# Side-chain changes in a minibinder against the copper chaperone PCu(A)C

A tryptophan on a helix near the C-terminus marks one end of a binding site on PCu(A)C, a copper chaperone from Brevundimonas. The rest of the site runs across strands bearing methionines and histidines, bordered by charged loops.

The target sequence, which may be one domain of the protein: MFKRALTLTASLAMLAASPAIAEEPASAGPLDLTRRIVASSGAAGEDSAGYVRIRNGSPVADELVGVSCACAERVEFHRINRGPDGVSMDADPIWIVPGRGTLEVRPGSDLHFMLIRFDPTEAAAGQVRLTFRFRDAGAVEADFALTGDSRAAWAAFD

The starting binder, 63 residues long: SREERIEALQILLAELQPQAYKEFSKYRKAKGPKNSLGVHFKIPKELSKAMSEAKDAYDEATQ

This is the structural model for those sequences.
């Protein structure tokens, strides 16, 4: 006499909607940070790209002078240069946020920031907290949604 | 269609860029623990060509 236990593990994957981008407002004076995404591209200790859109409501330009995170050894500003002798990846010391304009650090563009030796175990609720430092607007902490790959980051940014 | 071509190019670019990031990570690890101020990293030739061609096609399709 043998009873088959019905283990219907219908994995109701509770897709508590991990937001594809961070939902909380993030502002530094006249600056508004949206499309806040980190694309994890490897295991812990690899480098991961991050993306952001920074709108500036002031007529005066500002400078992004640094980014930091407990989740990374450091954050670098990278620029893809395309020329007749090939493509390079260069580091920039700062990025300009144009007056009455937008700094668009989007997937597929020339710009990304790189979280060096990214540690995904620092994430909470699918997000990592980054500190952005602007020359004029000062420092702001902003939560970035952790995505699983660059494809997801591209989709979330649109 | 144009929309299908744009989507295919987005998928291609989204696949190529992580490869470039991996090549940068290999370069960085080989170079040592210094910060990258002044970094100029040449992407390997075949990946570089693929990235340029895909980006050019995407820009043309979306103009």
């Amino acid at each position: 006499m043998f009873k088959r236990a019905l283990t219907l593990t219908a994995s109701l994957a509770m897709l508590a909607a991990s937001p594809a981008i961070a939902e909380e407002p993030a502002s530094a004076g006249p600056l508004d940070l949206t499309r806040r995404i980190v694309a994890s591209s490897g295991a812990a200790g690899e480098d991961s790209a991050g993306y952001v859109r920074i709108r500036n409501g002031s007529p005066v330009a500002d400078e992004l002078v640094g980014v930091s995170c407990a989740c990374a050894e450091r954050v670098e500003f990278h620029r893809i240069n395309r020329g007749p002798d090939g493509v390079s990846m260069d580091a920039d010391p700062i990025w300009i946020v144009p007056g009455r304009g937008t700094l668009e650090v989007r997937p597929g563009s020339d710009l990304h920031f790189m979280l060096i030796r990214f540690d995904p175990t620092e994430a909470a609720a699918g997000q990592v907290r980054l500190t952005f430092r602007f020359r004029d607007a000062g420092a702001v902490e902003a939560d970035f949604a952790l995505t699983g790959d660059s494809r997801a980051a591209w989709a979330a940014f649109d | 269609s144009r929309e299908e071509r744009i989507e295919a190019l987005q998928i291609l670019l989204a696949e190529l860029q992580p490869q470039a990031y991996k090549e940068f990570s290999k370069y960085r690890k080989a170079k040592g623990p210094k910060n990258s101020l002044g970094v100029h990293f040449k992407i390997p030739k075949e990946l570089s060509k693929a990235m340029s061609e895909a980006k050019d096609a995407y820009d043309e399709a979306t103009q």

All structures and outcomes here are computed, and experiments might show different effects on binding.

The binder lays its first helix along the target from Trp154 to Asp47, pairs a short strand with the target's backbone around Met89, and brings its second helix past target Arg82. Each design is made from, and compared with, the incumbent, the best design so far.

## Lys42Phe

Lys42Phe, in the binder's strand, is predicted to be harmless. The lysine only grazes target Asp85, Val87 and Ser88, while the phenylalanine rests against Asp85 and Ser88. These polar neighbours probably offer little reward for an aromatic ring, and the starting design remains the incumbent.

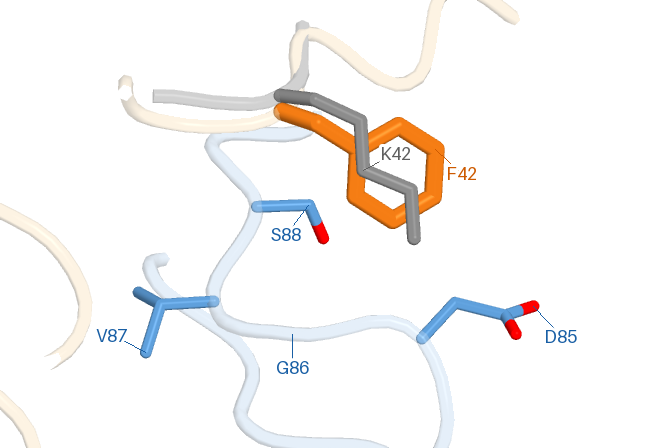
Lys42Phe, with the old side chain in gray, the new one in orange, and target Asp85, Gly86, Val87 and Ser88 in blue. Each close-up shows one of several predicted models, with close polar atoms joined by dashes; some don't hold up in repeat predictions, and the text doesn't count them.

## Tyr21Ile

Predicted affinity rises with Tyr21Ile, in the first helix. The tyrosine lies against target Ala49, Met89, His112 and Met114 and hydrogen-bonds to Tyr51. Isoleucine keeps the Met114 contact, while binder Gln17 takes up bonding to Tyr51 and binder Glu15 settles against target Arg151. A smaller side chain may let the helix seat better, even though it touches less. This design becomes the incumbent.

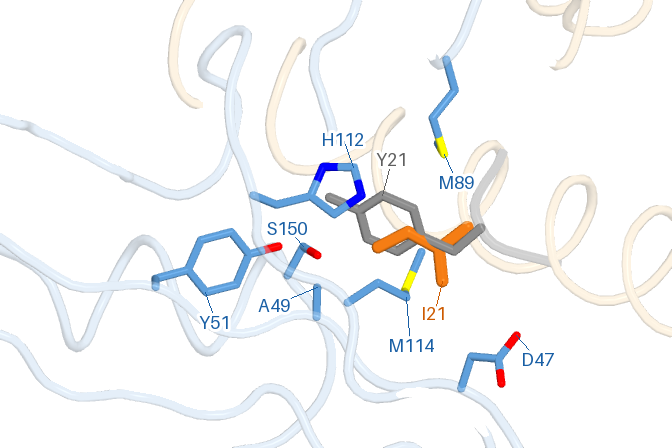
Tyr21Ile among target Ala49, Tyr51, Met89, His112 and Met114.

## Ser25Lys

Ser25Lys, one helical turn further on, is expected to hurt badly. The serine hydrogen-bonds to target Asp47; the lysine instead lies against that residue and bonds to its backbone, forming no salt bridge despite the opposite charges. Binder Arg28 also loses touch with target Ile116, as do binder Ile11 and Glu15 with the surface of target Arg151. The space seems too tight for a long side chain, and the serine stays.

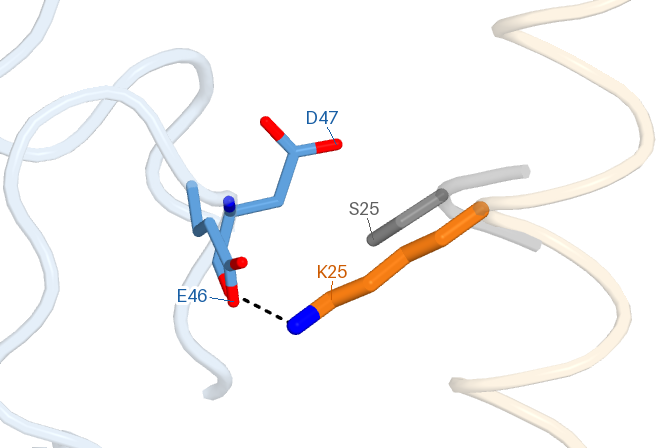
Ser25Lys beside target Glu46 and Asp47.

## Arg28Phe

With Arg28Phe, late in the first helix, predicted affinity falls steeply. The arginine forms a salt bridge with target Asp47 and leans on Ile116, although it sits near the like charge of target Arg117. Phenylalanine finds no lasting partner. Losing the charge pair is a likely cause, and the change is dropped.

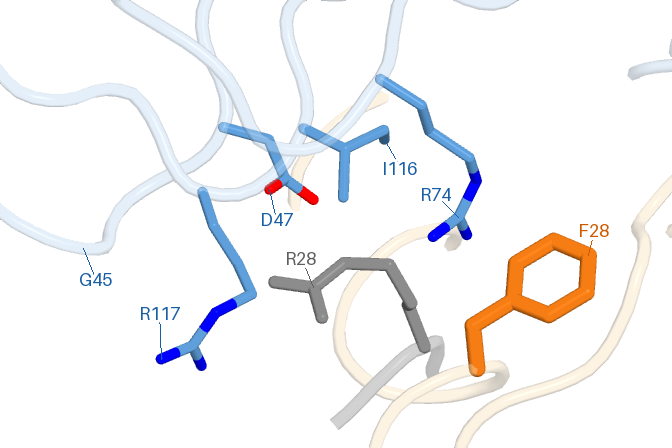
Arg28Phe with target Asp47, Arg74, Ile116 and Arg117.

## Asp59Val

In the second helix, Asp59Val leaves predicted affinity about level. A salt bridge to target Arg82 gives way to a glancing contact, while the backbone of binder Ser52 gains a hydrogen bond to the same arginine. The bridge appears dispensable or compensated. The incumbent stands.

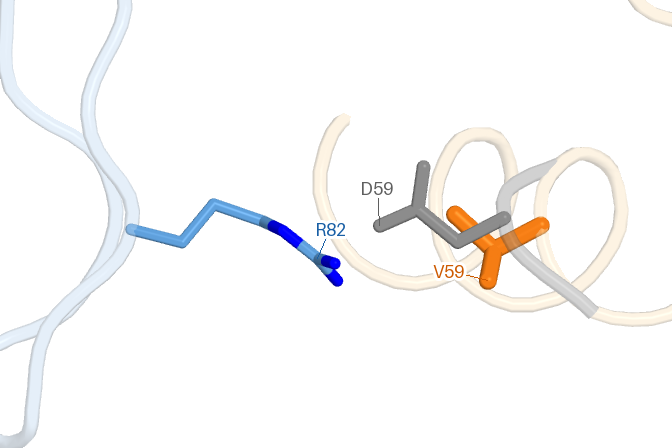
Asp59Val next to target Arg82.

## Arg28Tyr

Arg28Tyr is predicted to be very harmful. Unlike phenylalanine, tyrosine does engage the target, hydrogen-bonding to Arg74 and Glu76 and touching Arg74 and Ile116. It still lacks the salt bridge to target Asp47, which these neutral contacts apparently cannot replace. The binder keeps Arg28.

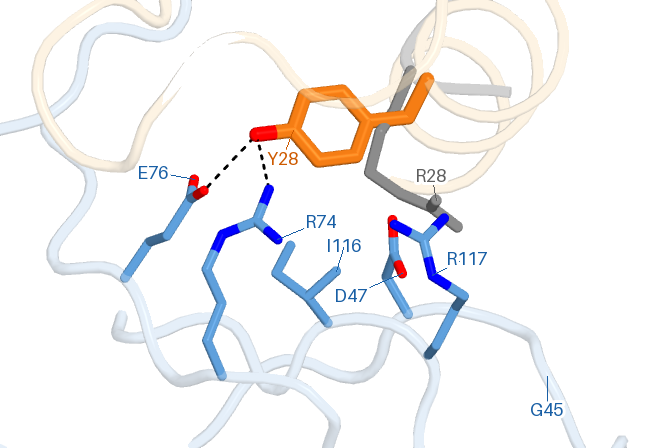
Arg28Tyr amid target Asp47, Arg74, Glu76 and Ile116.

## Ile21Asn

Ile21Asn is expected neither to help nor to hurt. Asparagine meets target Met114 as isoleucine does, but binder Gln17 loses its hydrogen bonds to target Tyr51 and Gly108. Those bonds are therefore unlikely to explain isoleucine's advantage over tyrosine; the smaller size that both replacements share fits better. Ile21 is retained.

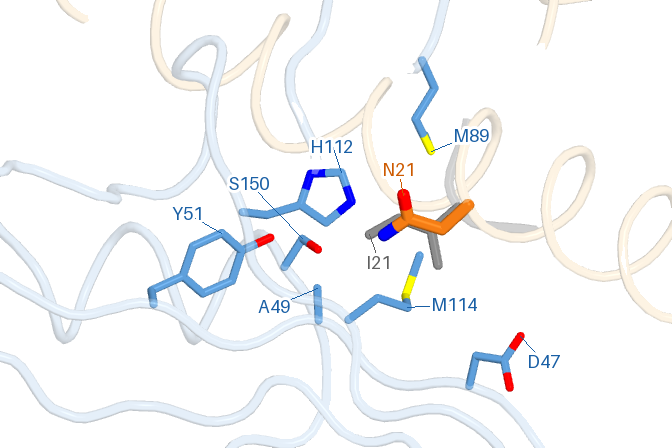
Ile21Asn near target Tyr51, Met89, His112 and Met114.

## Ala14Asp

Predicted affinity falls with Ala14Asp, in the first helix. The alanine sits against target Trp154, whereas the aspartate makes a salt bridge with target Arg151 and a hydrogen bond to the backbone of Gly108. Meanwhile binder Glu7, Gln10 and Ile11 all lose contact with Trp154. The new polar bonds seem a poor trade for covering the tryptophan, and the change is set aside.

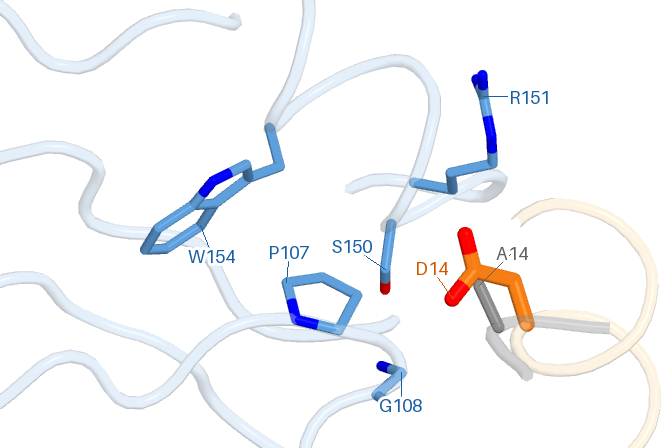
Ala14Asp with target Gly108, Arg151 and Trp154.

## Asp56Glu

Asp56Glu, in the second helix, is predicted to be harmless. The aspartate's salt bridge to target Arg82 disappears, as does that of binder Asp59, and the longer glutamate holds no stable contact. This suggests that the bridges contribute little, as is common for ion pairs exposed to water. The incumbent is unchanged.

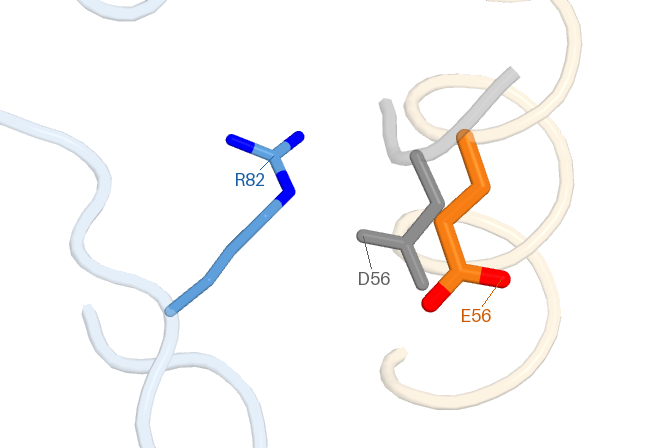
Asp56Glu beside target Arg82.

## Asp56Lys

Reversing the charge with Asp56Lys also makes little difference to predicted affinity. The lysine has no settled partner, and target Arg82 again loses its bridges to binder positions 56 and 59. Charge at position 56 seems unimportant, and the aspartate stays.

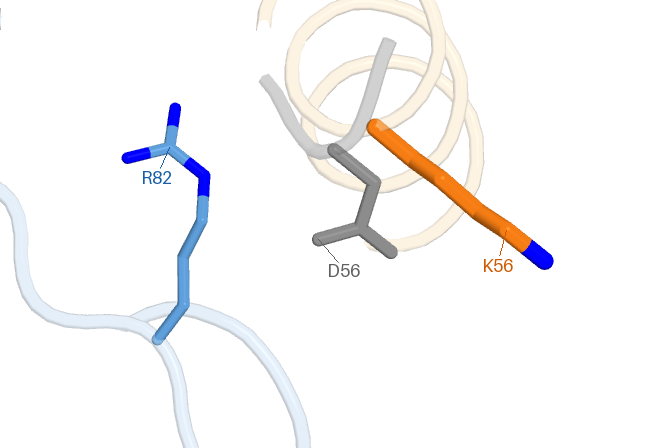
Asp56Lys and target Arg82.

## Arg28Leu

Arg28Leu is expected to hurt. Leucine merely brushes target Glu76, His78, Met114 and Ile116, and cannot pair with Asp47. The penalty is smaller than with the aromatic rings, but every replacement removes the same salt bridge, which points to it as the common cause. The arginine is kept.

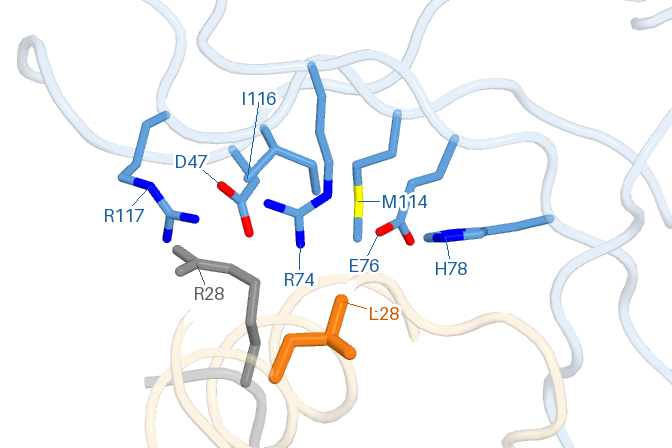
Arg28Leu among target Asp47, Glu76, His78, Met114 and Ile116.

## Phe24His

Predicted affinity holds steady with Phe24His, in the first helix. Either ring nestles against target His78, Met89 and Met114, so a flat shape may matter more here than strong hydrophobicity. A backbone hydrogen bond between binder Val39 and target Ala91 is lost without evident cost. The incumbent keeps Phe24.

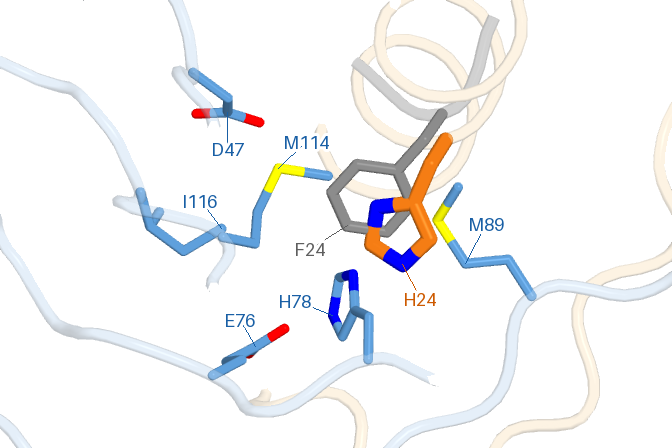
Phe24His with target His78, Met89 and Met114.

## Lys55Asn

The second-helix change Lys55Asn is predicted to be neutral. Asparagine preserves the lysine's contact with target Arg82 but gives up its salt bridge to target Asp110. Another ion pair on this helix thus looks optional. The change is not carried forward.

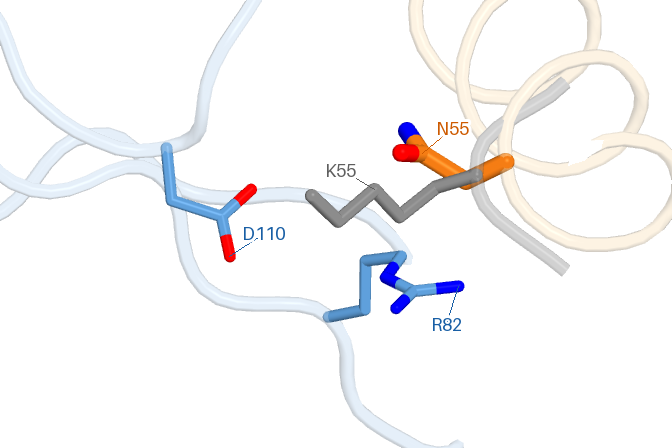
Lys55Asn near target Arg82 and Asp110.

## Gln10Glu

Gln10Glu, early in the first helix, is predicted to be helpful. Both side chains lie against target Trp154, and the only new feature is the glutamate's closeness to target Asp158, a like charge that would ordinarily repel it. The contacts do not explain the gain. This design, which also carries Tyr21Ile, becomes the incumbent.

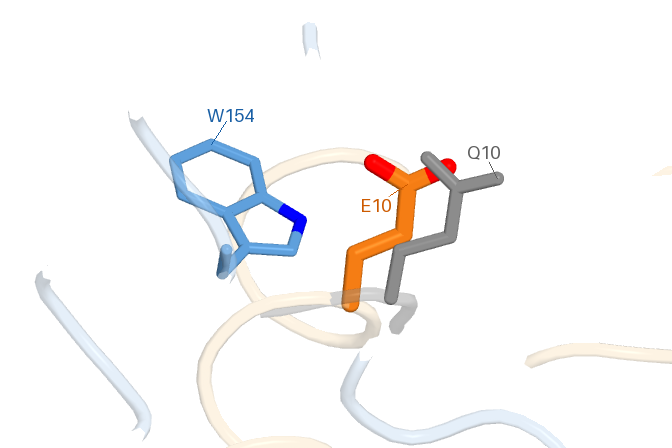
Gln10Glu beside target Trp154.

## His40Tyr

His40Tyr, in the binder's strand, lowers predicted affinity. Tyrosine still touches target Ser88 and Asp90 but lacks the histidine's hydrogen bond to Asp90. The preceding binder loop loosens too: Lys34, Leu37 and Val39 lose contacts with target Arg74, Pro93 and Ala91, respectively. Histidine may help hold this whole stretch in place, and it stays.

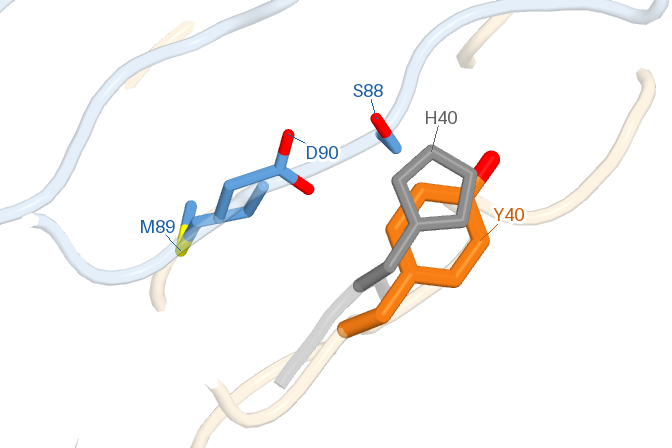
His40Tyr alongside target Ser88, Met89 and Asp90.

## Ala14Val

Ala14Val is expected to be harmless. Valine keeps the alanine's contact with target Trp154 and also reaches Pro107 and Ser150, while binder Leu13 and Gln17 lose some packing nearby. Set beside the aspartate result, this suggests that the position accepts a small nonpolar group that stays on the tryptophan. With no clear gain, Ala14 remains.

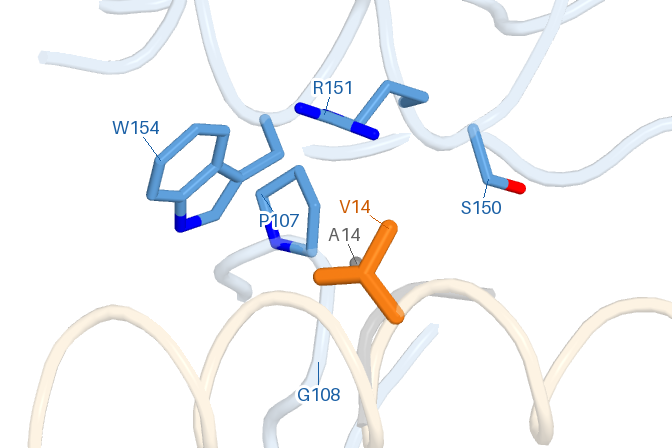
Ala14Val with target Pro107, Ser150 and Trp154.

## Ile11Ala

Shortening a first-helix side chain by Ile11Ala is predicted to be harmful. Isoleucine spans target Arg151 and Trp154, whereas alanine scarcely reaches Arg151. Binder Glu7 also leaves Trp154, and binder Glu15 loses its salt bridge to Arg151. Nonpolar bulk here probably steadies the binder against the target's helix, and Ile11 is kept.

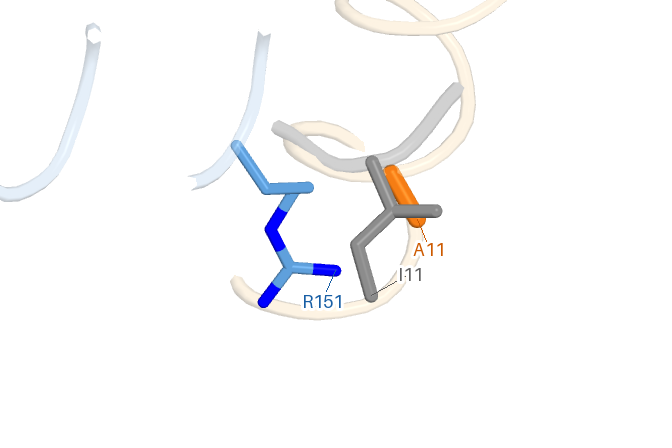
Ile11Ala near target Arg151, with the old binder superimposed on the new pose.

## Ser25Asn

Predicted affinity falls with Ser25Asn. Like lysine, asparagine presses against target Asp47 and bonds to its backbone in place of the serine's hydrogen bond. Further along the helix, binder Glu7 and Glu10 lose contact with target Trp154. Both larger residues may shift the helix, so the serine is retained.

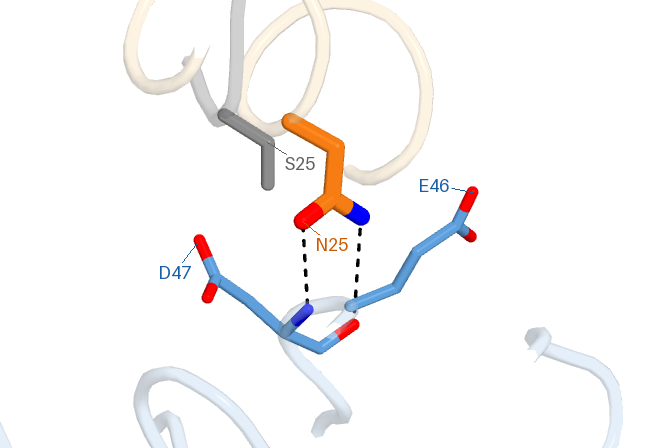
Ser25Asn next to target Glu46 and Asp47.

## Gln10Glu/Tyr21Ile

The best design of the series is Gln10Glu/Tyr21Ile, with predicted affinity far above that of the start and a confidently modelled interface.

Its sequence: SREERIEALEILLAELQPQAIKEFSKYRKAKGPKNSLGVHFKIPKELSKAMSEAKDAYDEATQ

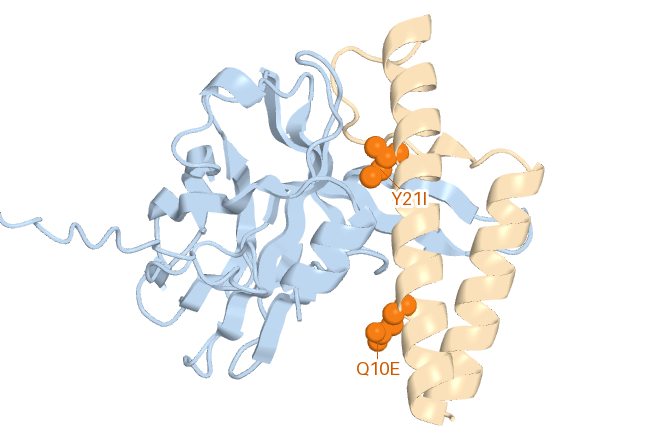
The whole Gln10Glu/Tyr21Ile complex, with the target in pale blue, the binder in pale orange and the changed side chains as orange spheres.

## What this target wants from a binder

The predictions favor a first helix that fits closely at both ends. Against target Trp154 and Arg151, they prefer glutamate to glutamine at binder position 10, nonpolar bulk such as isoleucine at 11, and alanine or valine at 14. Over target Met114, they favor a medium-sized residue at binder position 21 and accept phenylalanine or histidine at 24. At target Asp47, they call for the binder's small, hydrogen-bonding Ser25 and the positive charge of its Arg28. In the binder's strand, histidine at 40 suits target Asp90.

The changes predicted to weaken binding, and so to avoid, are alanine at binder position 11, aspartate at 14, tyrosine at 21 or 40, larger residues at 25 and uncharged ones at 28. Binder positions 42, 55, 56 and 59 tolerate the changes tried, even where salt bridges disappear. Extra contacts at one position do not by themselves raise predicted affinity, so each side chain is best judged together with its effect on the rest of the interface.